# A minibinder at the surface of a bacterial GAF domain

The target is a bacterial GAF domain-containing protein.

Target sequence: MQGRNAFALSGIQEGRESLRVERGLLQDLARRFLKRIARRVDYAWGTVYYLNREKGVLEPLAHRGEELDFIRSFSFSFGPGLSAWIAEQKKPITLRNIHHGRRHRHHPVRAFASFPILAGTVSFGTLTLGHSDPRAFNDEQCAYLERATRRFGKTLLDLVYPTL

Starting binder: MSEEKEKAKEEMLKIVKELAKEALFTKDLEKFLKDMKKAYKKLEKNYDKFTDTEYNTFKLSLVFGMAVFAQKQGLPPTDEFVWQVF

This is the structural model for those sequences.
């Protein structure tokens, strides 16, 4: 059981919240997840965001692919509002053929996808992917990505809330 | 000059953050669509003040916010609907 390798526990007195898992382990799992899905789905960049429930924001755990400085500076432009929306919405968002006017040629993001990382009703965050190919993330790839993120969510659930 | 570009970036970041909140909480659909179109026009007006990366980030944030809005309203978050705004 992956949840028994390493994690930190806190705040169990009042059933409030926080079973804290060691961040380094979460980052490792997220990096491996990004690498694994890259074998099936081509993406130019991908980021796994972890839902920090104490702050009500998404925090990056891992990134793979093109280093887009704006992702770290502006991903939080989605802000607490979108973080709360993602935490409560259980459906992916996939946008293809994104138009950029005068910058349309060579635009680094012509397709974008966001997949909530779920285990049952529990949300751990979201997987975001981008590509310069406007046809990226077709329906078959999105079906795979949804299944893969559900499996990753189960892994996180088992780690954070190990079976007694 | 560099100051002008930084000011444009800061203004656009603030606009995107407010639109993200509006997309989730507004009850005024027409106002949100108007605000979104206004933000897009401002992004295009300031085209030359942004790097390709900055422009792409702001555009993606607006497009994603539009998709979130569509899902919340029970509207199809499809490329066709989203592109009507842009």
């Amino acid at each position: 059981m992956q949840g028994r390798n390493a994690f930190a526990l806190s705040g169990i007195q009042e059933g409030r919240e926080s079973l804290r898992v060691e961040r380094g382990l979460l980052q490792d799992l997220a990096r491996r997840f990004l690498k694994r899905i890259a074998r099936r789905v081509d993406y130019a960049w991908g980021t796994v965001y972890y839902l920090n429930r104490e702050k009500g924001v998404l925090e990056p755990l891992a990134h793979r692919g093109e280093e887009l400085d704006f992702i770290r500076s502006f991903s939080f432009s989605f802000g607490p509002g979108l973080s709360a929306w993602i935490a409560e919405q259980k459906k992916p968002i996939t946008l293809r053929n994104i138009h950029h006017g005068r910058r349309h040629r060579h635009h680094p993001v012509r397709a974008f996808a966001s997949f909530p990382i779920l285990a049952g009703t529990v949300s751990f965050g979201t997987l975001t992917l981008g590509h310069s190919d406007p046809r990226a993330f077709n329906d078959e790839q999105c079906a795979y990505l949804e299944r893969a993120t559900r499996r990753f969510g189960k892994t996180l659930l088992d780690l954070v809330y190990p079976t007694l | 000059m560099s100051e002008e570009k930084e000011k444009a970036k800061e203004e656009m970041l603030k606009i995107v953050k407010e639109l993200a909140k509006e997309a989730l909480f507004t009850k005024d659909l027409e106002k949100f669509l108007k605000d979104m179109k206004k933000a897009y026009k401002k992004l295009e007006k300031n085209y030359d003040k942004f790097t390709d990366t900055e422009y792409n980030t702001f555009k993606l944030s607006l497009v994603f916010g539009m998709a979130v809005f569509a899902q919340k309203q029970g509207l199809p978050p499809t490329d066709e609907f989203v592109w009507q705004v842009f």

All structures and binding effects here are computed, and only experiments could confirm them.

## The surfaces around target Trp85 and Phe112

The first trial applies p.Lys21Leu/p.Leu24Ile/p.Phe50His to the starting design, the initial reference. Binder Lys21 grazes target Gly81, Leu24 rests on target Gly81 and Trp85, and Phe50 has no lasting partner. Predicted binding is essentially unchanged, and the edits are dropped. Ile24 moves to target Ala84, perhaps trading one small nonpolar contact for another, while Leu21 and His50 engage nothing consistently.

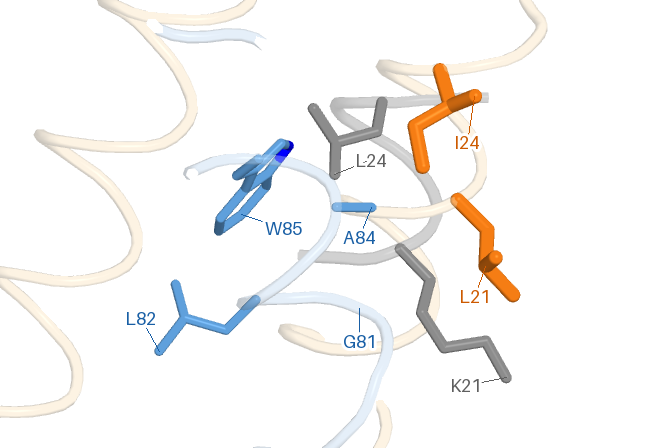
Binder edits p.Lys21Leu/p.Leu24Ile near target Gly81, Ala84 and Trp85, with old side chains gray, new ones orange and target residues blue. The close-ups each come from a single predicted structure, whose polar contacts are dashed; the text follows the consensus of the predictions, so the two can differ.

Next comes p.Glu44Gln/p.Tyr47Arg/p.Thr57Phe/p.Phe64Gln. Glu44 has no regular partner, Tyr47 meets target Arg103, Thr57 meets target Phe70, and Phe64 lies among target Leu82, Ile93, Phe112 and Ser114. The predicted effect is strongly negative, so the reference stands. The variant cannot be placed reliably on the target, leaving no contacts to interpret and no single edit to blame.

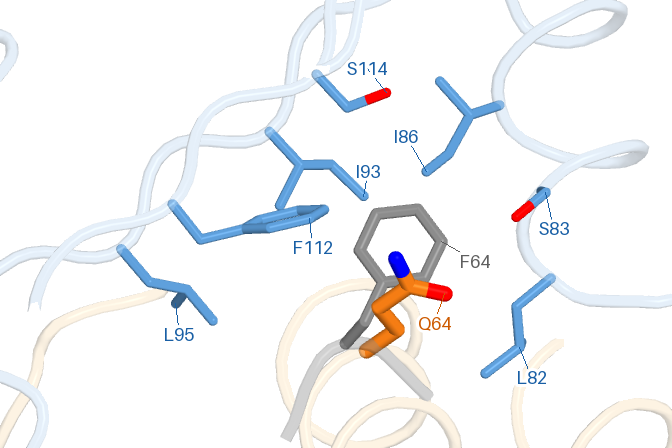
The p.Phe64Gln edit with target Leu82, Ile93, Phe112 and Ser114.

In p.Leu24Phe/p.Lys72Arg/p.Trp83Asn, the outgoing Leu24 and Lys72 both lean on target Trp85, while Trp83 covers target Asn97 to His99 and hydrogen-bonds to the Asn97 backbone. This design is predicted to bind much more tightly and becomes the reference. Phe24 adds target Phe78 to its contacts, Arg72 forms a salt bridge with target Glu88, and Asn83 bonds to the backbones of both Asn97 and His99. An amide, able to donate and accept hydrogen bonds, plausibly suits that loop, though the three edits share the credit.

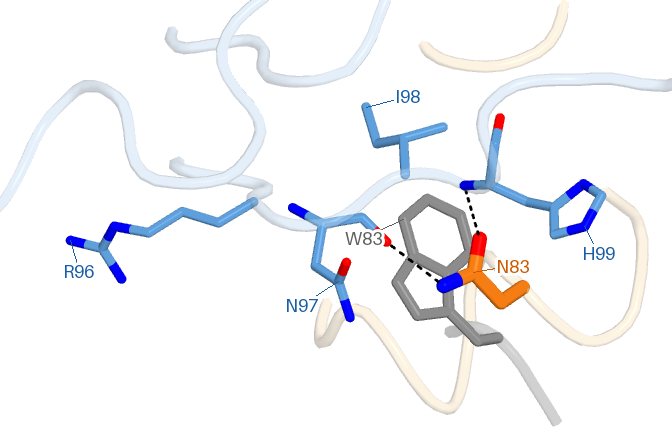
The p.Trp83Asn edit beside target Asn97, Ile98 and His99.

The single edit p.Phe64Gln replaces a ring that now touches target Phe70 and Phe112. The result is a poorer predicted binder and is set aside. Gln64 retains only Phe112, and binder Thr53 loses a hydrogen bond to target Glu66. In this reference, the ring probably covers the nonpolar surface better than an amide does.

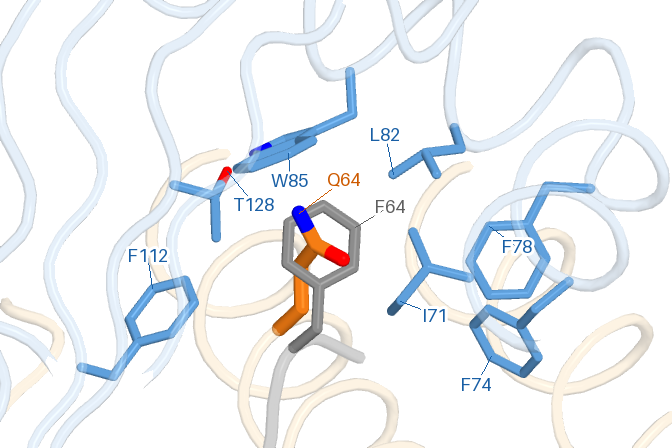
The p.Phe64Gln edit amid target Phe74, Leu82 and Phe112.

With p.Ala67Glu, a methyl group against target Ile93 gives way to a carboxylate. This is predicted to diminish binding sharply, and Ala67 stays. The binder adopts a different pose, with Glu67 against target Leu95 and Ile98 and bonded to the His99 backbone. A long, charged side chain likely cannot fit the snug nonpolar site that alanine occupies.

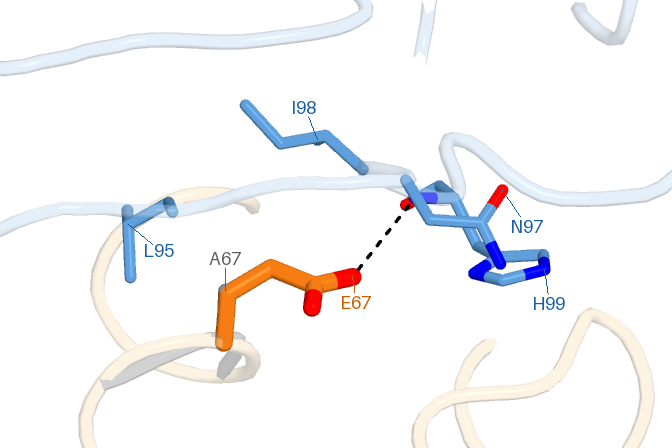
The p.Ala67Glu edit near target Leu95, Ile98 and His99, with the old binder overlaid on the new pose.

## The patch at target Val109 and the neighboring basic loop

The trial p.Phe24Tyr/p.Leu60Val/p.Gly65Asp alters Phe24, on target Phe78, Gly81 and Trp85; Leu60, on target Leu68, Phe70, Val109 and Phe112; and Gly65, which has no stable contact. It is inferior by the score and is not kept. Tyr24 holds only Trp85, the shorter Val60 reaches just target Trp45 and Val109, and Asp65 finds no partner. Thinner nonpolar packing may be responsible, but the edits cannot be separated.

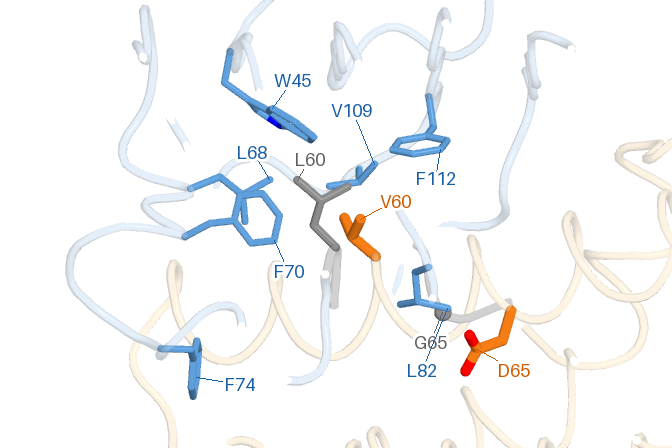
The p.Leu60Val/p.Gly65Asp edits with target Trp45, Phe70, Val109 and Phe112.

In p.Tyr47Glu/p.Leu60Met, the same leucine changes along with Tyr47, which lies along target Arg103 and Arg105 and hydrogen-bonds to His104 and Arg105. The pair is predicted to boost binding and enters the reference. Met60 keeps Phe70, Val109 and Phe112, Glu47 bonds to the Arg105 backbone, and binder Glu44 and Asn56 gain bonds to the target backbone. An acid may complement this arginine-rich loop, and flexible methionine may settle well into the patch; either could account for the gain.

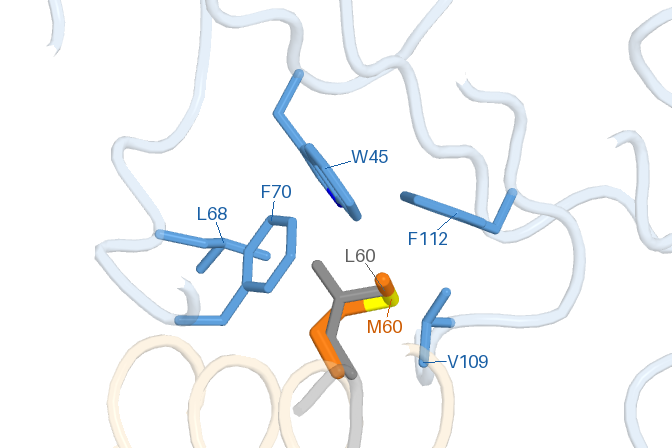
The p.Leu60Met edit among target Phe70, Val109 and Phe112.

## The rim at target Gly81 and the backbone around His99

Binder Phe24 now touches target Phe74, Phe76, Gly81, Leu82 and Trp85, and p.Phe24Gln removes its ring. The predicted effect is neutral, so Phe24 remains. Gln24 only skims target Pro80 and Gly81, but binder Lys9 and Leu13 pick up target Phe70, Ser73 and Phe74. Those contacts along the same binder helix may make up the loss.

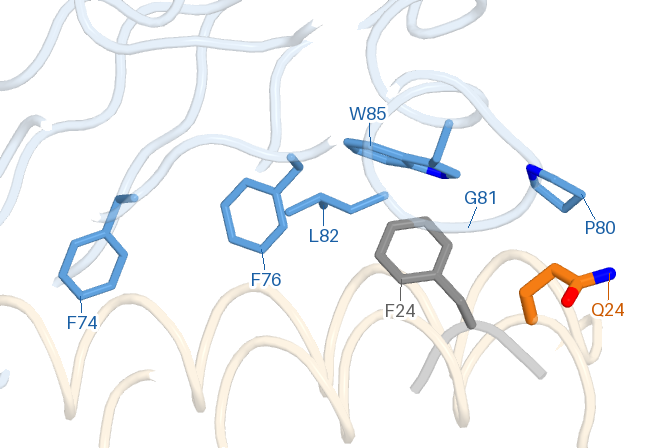
The p.Phe24Gln edit near target Pro80, Gly81 and Trp85.

The trial p.Phe24Trp/p.Phe50Gln enlarges that ring and replaces the unengaged Phe50. It is predicted to bind about as well as the reference, which is retained. The pose shifts, leaving Trp24 in faint contact with target Phe76, while the Gln50 backbone bonds to target Arg105. Position 24 appears tolerant, since neither a polar nor a larger residue matters much.

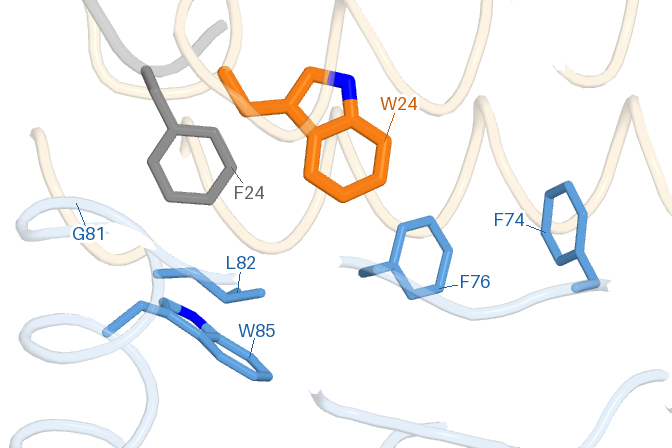
The p.Phe24Trp edit with target Phe74, Phe76 and Trp85.

The edit p.Asn83Phe removes the amide bonded to the backbones of target Asn97 and His99. The variant is predicted to bind far more weakly and is discarded. Phe83 touches only target Ile98, both bonds vanish, and the binder shifts. Hydrogen bonding seems to be what this site needs: asparagine and the original tryptophan can supply it, whereas phenylalanine's ring cannot.

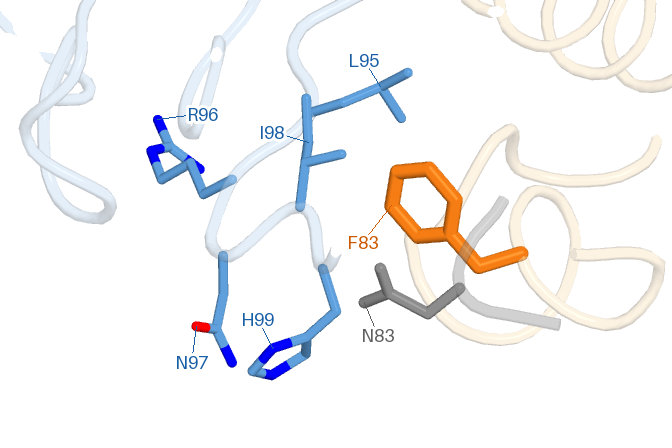
The p.Asn83Phe edit against target Asn97, Ile98 and His99.

## Target Phe70 and the central nonpolar surface

Binder Thr57 sits against target Asp69 and Phe70, and p.Thr57Ile makes it wholly nonpolar. This gives a better predicted binder and the new reference. Ile57 contacts target Phe70, Ile71 and Phe74, while binder Lys9 and Leu13 also engage this stretch. Isoleucine keeps threonine's branched shape and probably buries more hydrophobic surface without demanding much extra room.

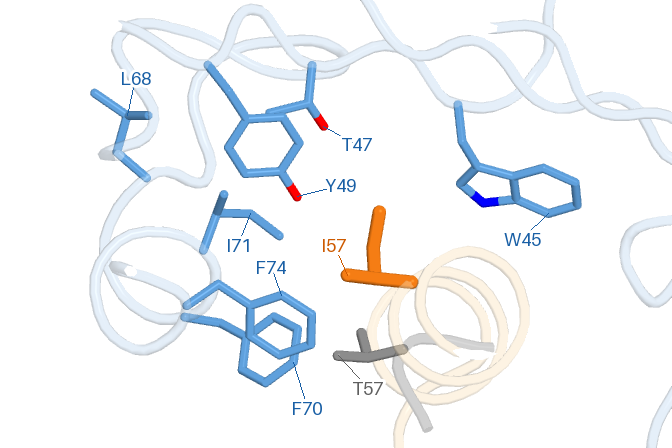
The p.Thr57Ile edit beside target Phe70, Ile71 and Phe74.

In p.Ser61Ala/p.Phe64Gln, the outgoing Ser61 brushes target Phe74, and Phe64 now meets target Ile86, Phe112 and Ser114. Predicted binding hardly moves, and neither edit is adopted. Ala61 has no regular partner, Gln64 keeps Phe112, and binder Asp52 gains a hydrogen bond to target His106. The cost of losing the ring seems to depend on the surrounding residues.

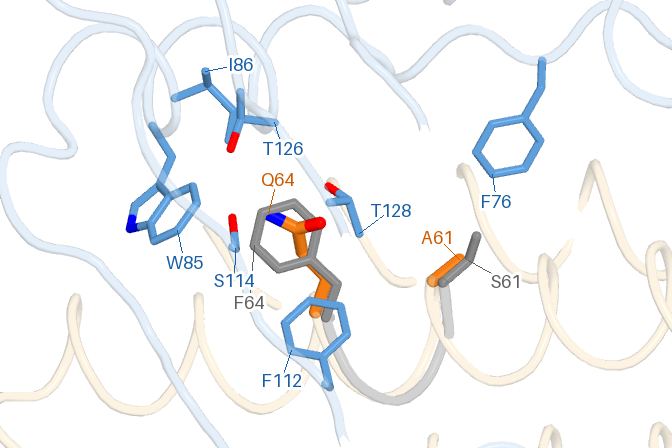
The p.Ser61Ala/p.Phe64Gln edits with target Ile86, Phe112 and Ser114.

Four positions change in p.Tyr40Thr/p.Glu54Ile/p.Asn56Ile/p.Val68Gln. Tyr40 grazes target His100 and Gly101, Glu54 touches target Phe70, and Val68 touches target Trp85. Asn56 meets target Trp45 and Pro108 and bonds to the Val109 backbone. The design is markedly inferior by the score, and the reference holds. In a shifted pose, Thr40 and Ile54 are unengaged, Gln68 stays on Trp85, and Ile56 touches target Phe70, His107 and Pro108. Losing the Asn56 hydrogen bond is one plausible cause among several.

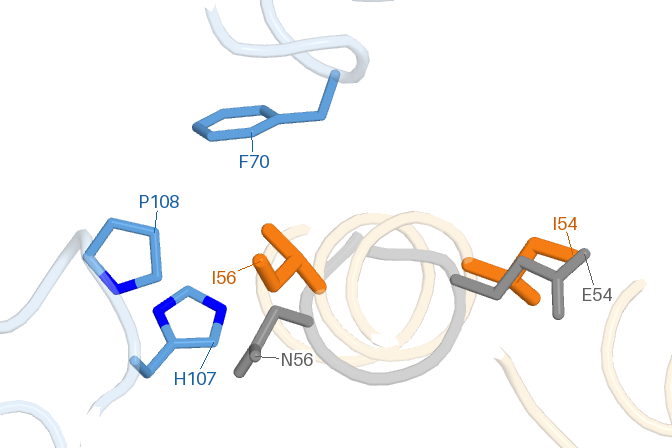
The p.Glu54Ile/p.Asn56Ile edits near target Phe70, His107 and Pro108, with the old binder overlaid on the new pose.

The trial p.Phe25Gln/p.Phe64Gln/p.Pro76Lys/p.Asp79Glu again takes Phe64 from target Ile86, Phe112 and Ser114. Phe25 lightly touches target Gly81, Pro76 has no consistent contact, and Asp79 skims target Leu95 to Asn97. The predicted effect is positive, and all four edits are carried forward. Gln25 meets target Pro80, Gln64 meets Leu82 and Phe112, Lys76 stays free, and Glu79 hydrogen-bonds to Asn97. Glutamate's extra reach may help, although no edit is isolated; given the earlier trials, Gln64 may merely be tolerated.

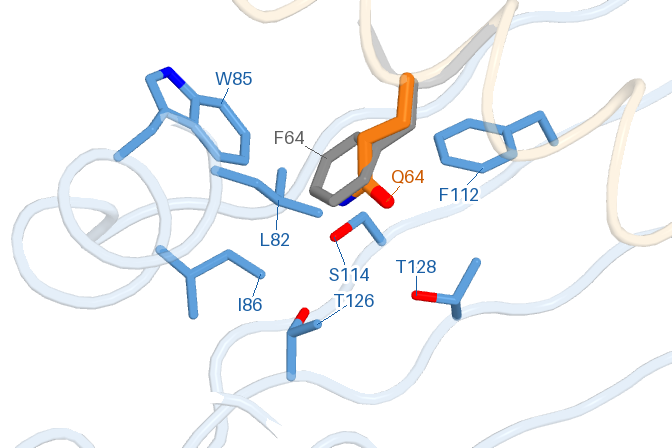
The p.Phe64Gln edit among target Leu82, Ile86 and Phe112.

## Polar contacts at target Ser73, Arg102 and Arg103

In p.Lys17Gln/p.Glu47Tyr/p.Phe50Ser, the outgoing Lys17 bonds to the backbones of target Ser73 and Ser75 and rests on Phe76. Glu47 forms a salt bridge with target Arg103, and the backbones of Glu47 and Phe50 bond to target His106. The combination is predicted to diminish binding greatly and is dropped. Gln17 only grazes Phe76, and Ser50 only Arg105. Tyr47 lies on Arg103 and His104 and bonds to the Arg105 backbone, but offers no charge. The loss of polar anchors at two separate sites likely contributes.

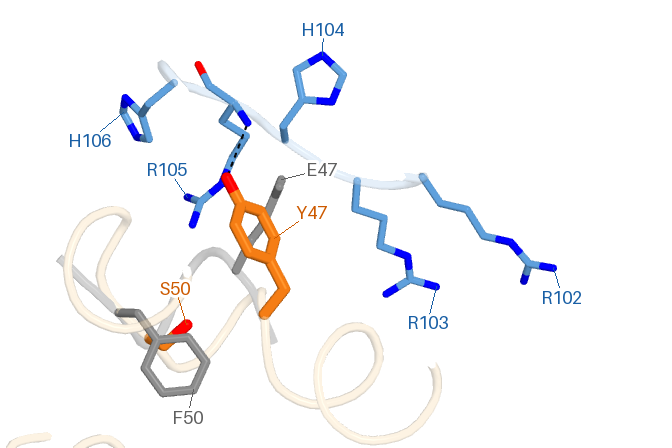
The p.Glu47Tyr/p.Phe50Ser edits along target Arg103 to His106.

The trial p.Lys17Glu/p.Glu44Gln/p.Ile57Tyr/p.Lys76Asp changes that lysine again, along with Glu44, which is salt-bridged and hydrogen-bonded to target Arg102. Ile57 contacts target His63, Phe70, Ile71 and Phe74, and Lys76 is free. This is a much poorer predicted binder and is not adopted. Glu17 moves to target Gly79, Gln44 merely brushes Gly101 and Arg102, Tyr57 touches Phe70 and Phe76, and Asp76 stays unengaged. Lost polar bonds and excess bulk at position 57 could each play a part.

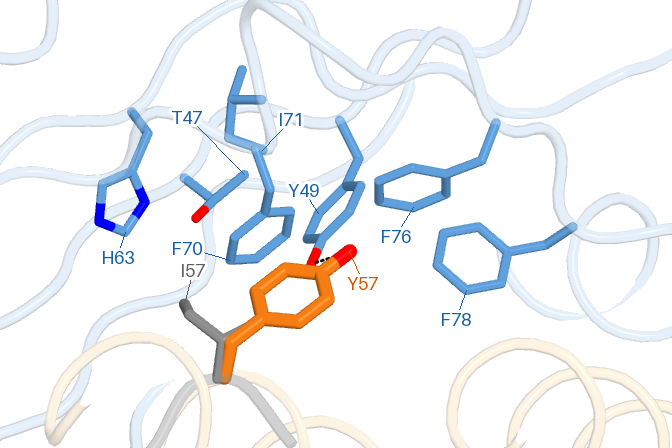
The p.Ile57Tyr edit with target His63, Phe70, Ile71 and Phe76.

## What the target wants from a binder

The best design is the reference established by p.Phe25Gln/p.Phe64Gln/p.Pro76Lys/p.Asp79Glu. It has a confidently modelled interface and is predicted to bind far more tightly than the starting design.

Final binder: MSEEKEKAKEEMLKIVKELAKEAFQTKDLEKFLKDMKKAYKKLEKNEDKFTDTEYNIFKMSLVQGMAVFAQRQGLKPTEEFVNQVF

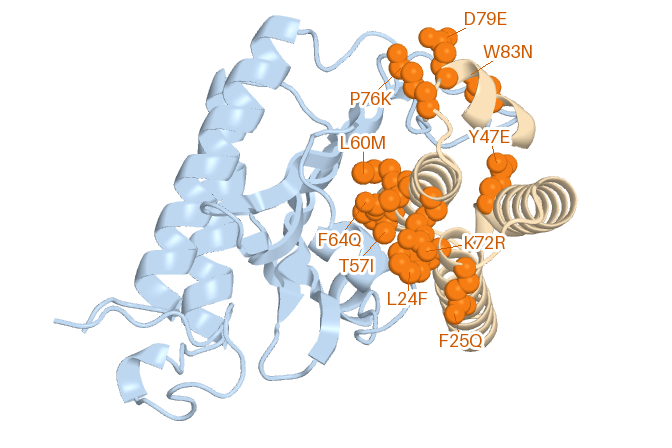
The final complex, with the target pale blue, the binder pale orange and side chains that differ from the start as orange spheres.

The predictions favor a nonpolar center ringed by polar anchors. The clearest evidence, from single edits, supports branched, hydrophobic Ile57 against target Phe70, Ile71 and Phe74, small Ala67 against target Ile93, and hydrogen-bonding Asn83 at the backbones of target Asn97 and His99.

Grouped edits lend weaker support to Met60 at target Val109 and Phe112, acidic Glu44 and Glu47 at target Arg102 and Arg103, and Lys17 and Asn56 as donors to the target backbone. Binder position 24 accepts varied side chains, and position 64 accepts glutamine in some settings.

The predictions argue against glutamate at binder position 67 and phenylalanine at 83. More tentatively, they disfavor aromatic rings at 57, a shorter side chain at 60, and removal of the acids facing the target's basic loop.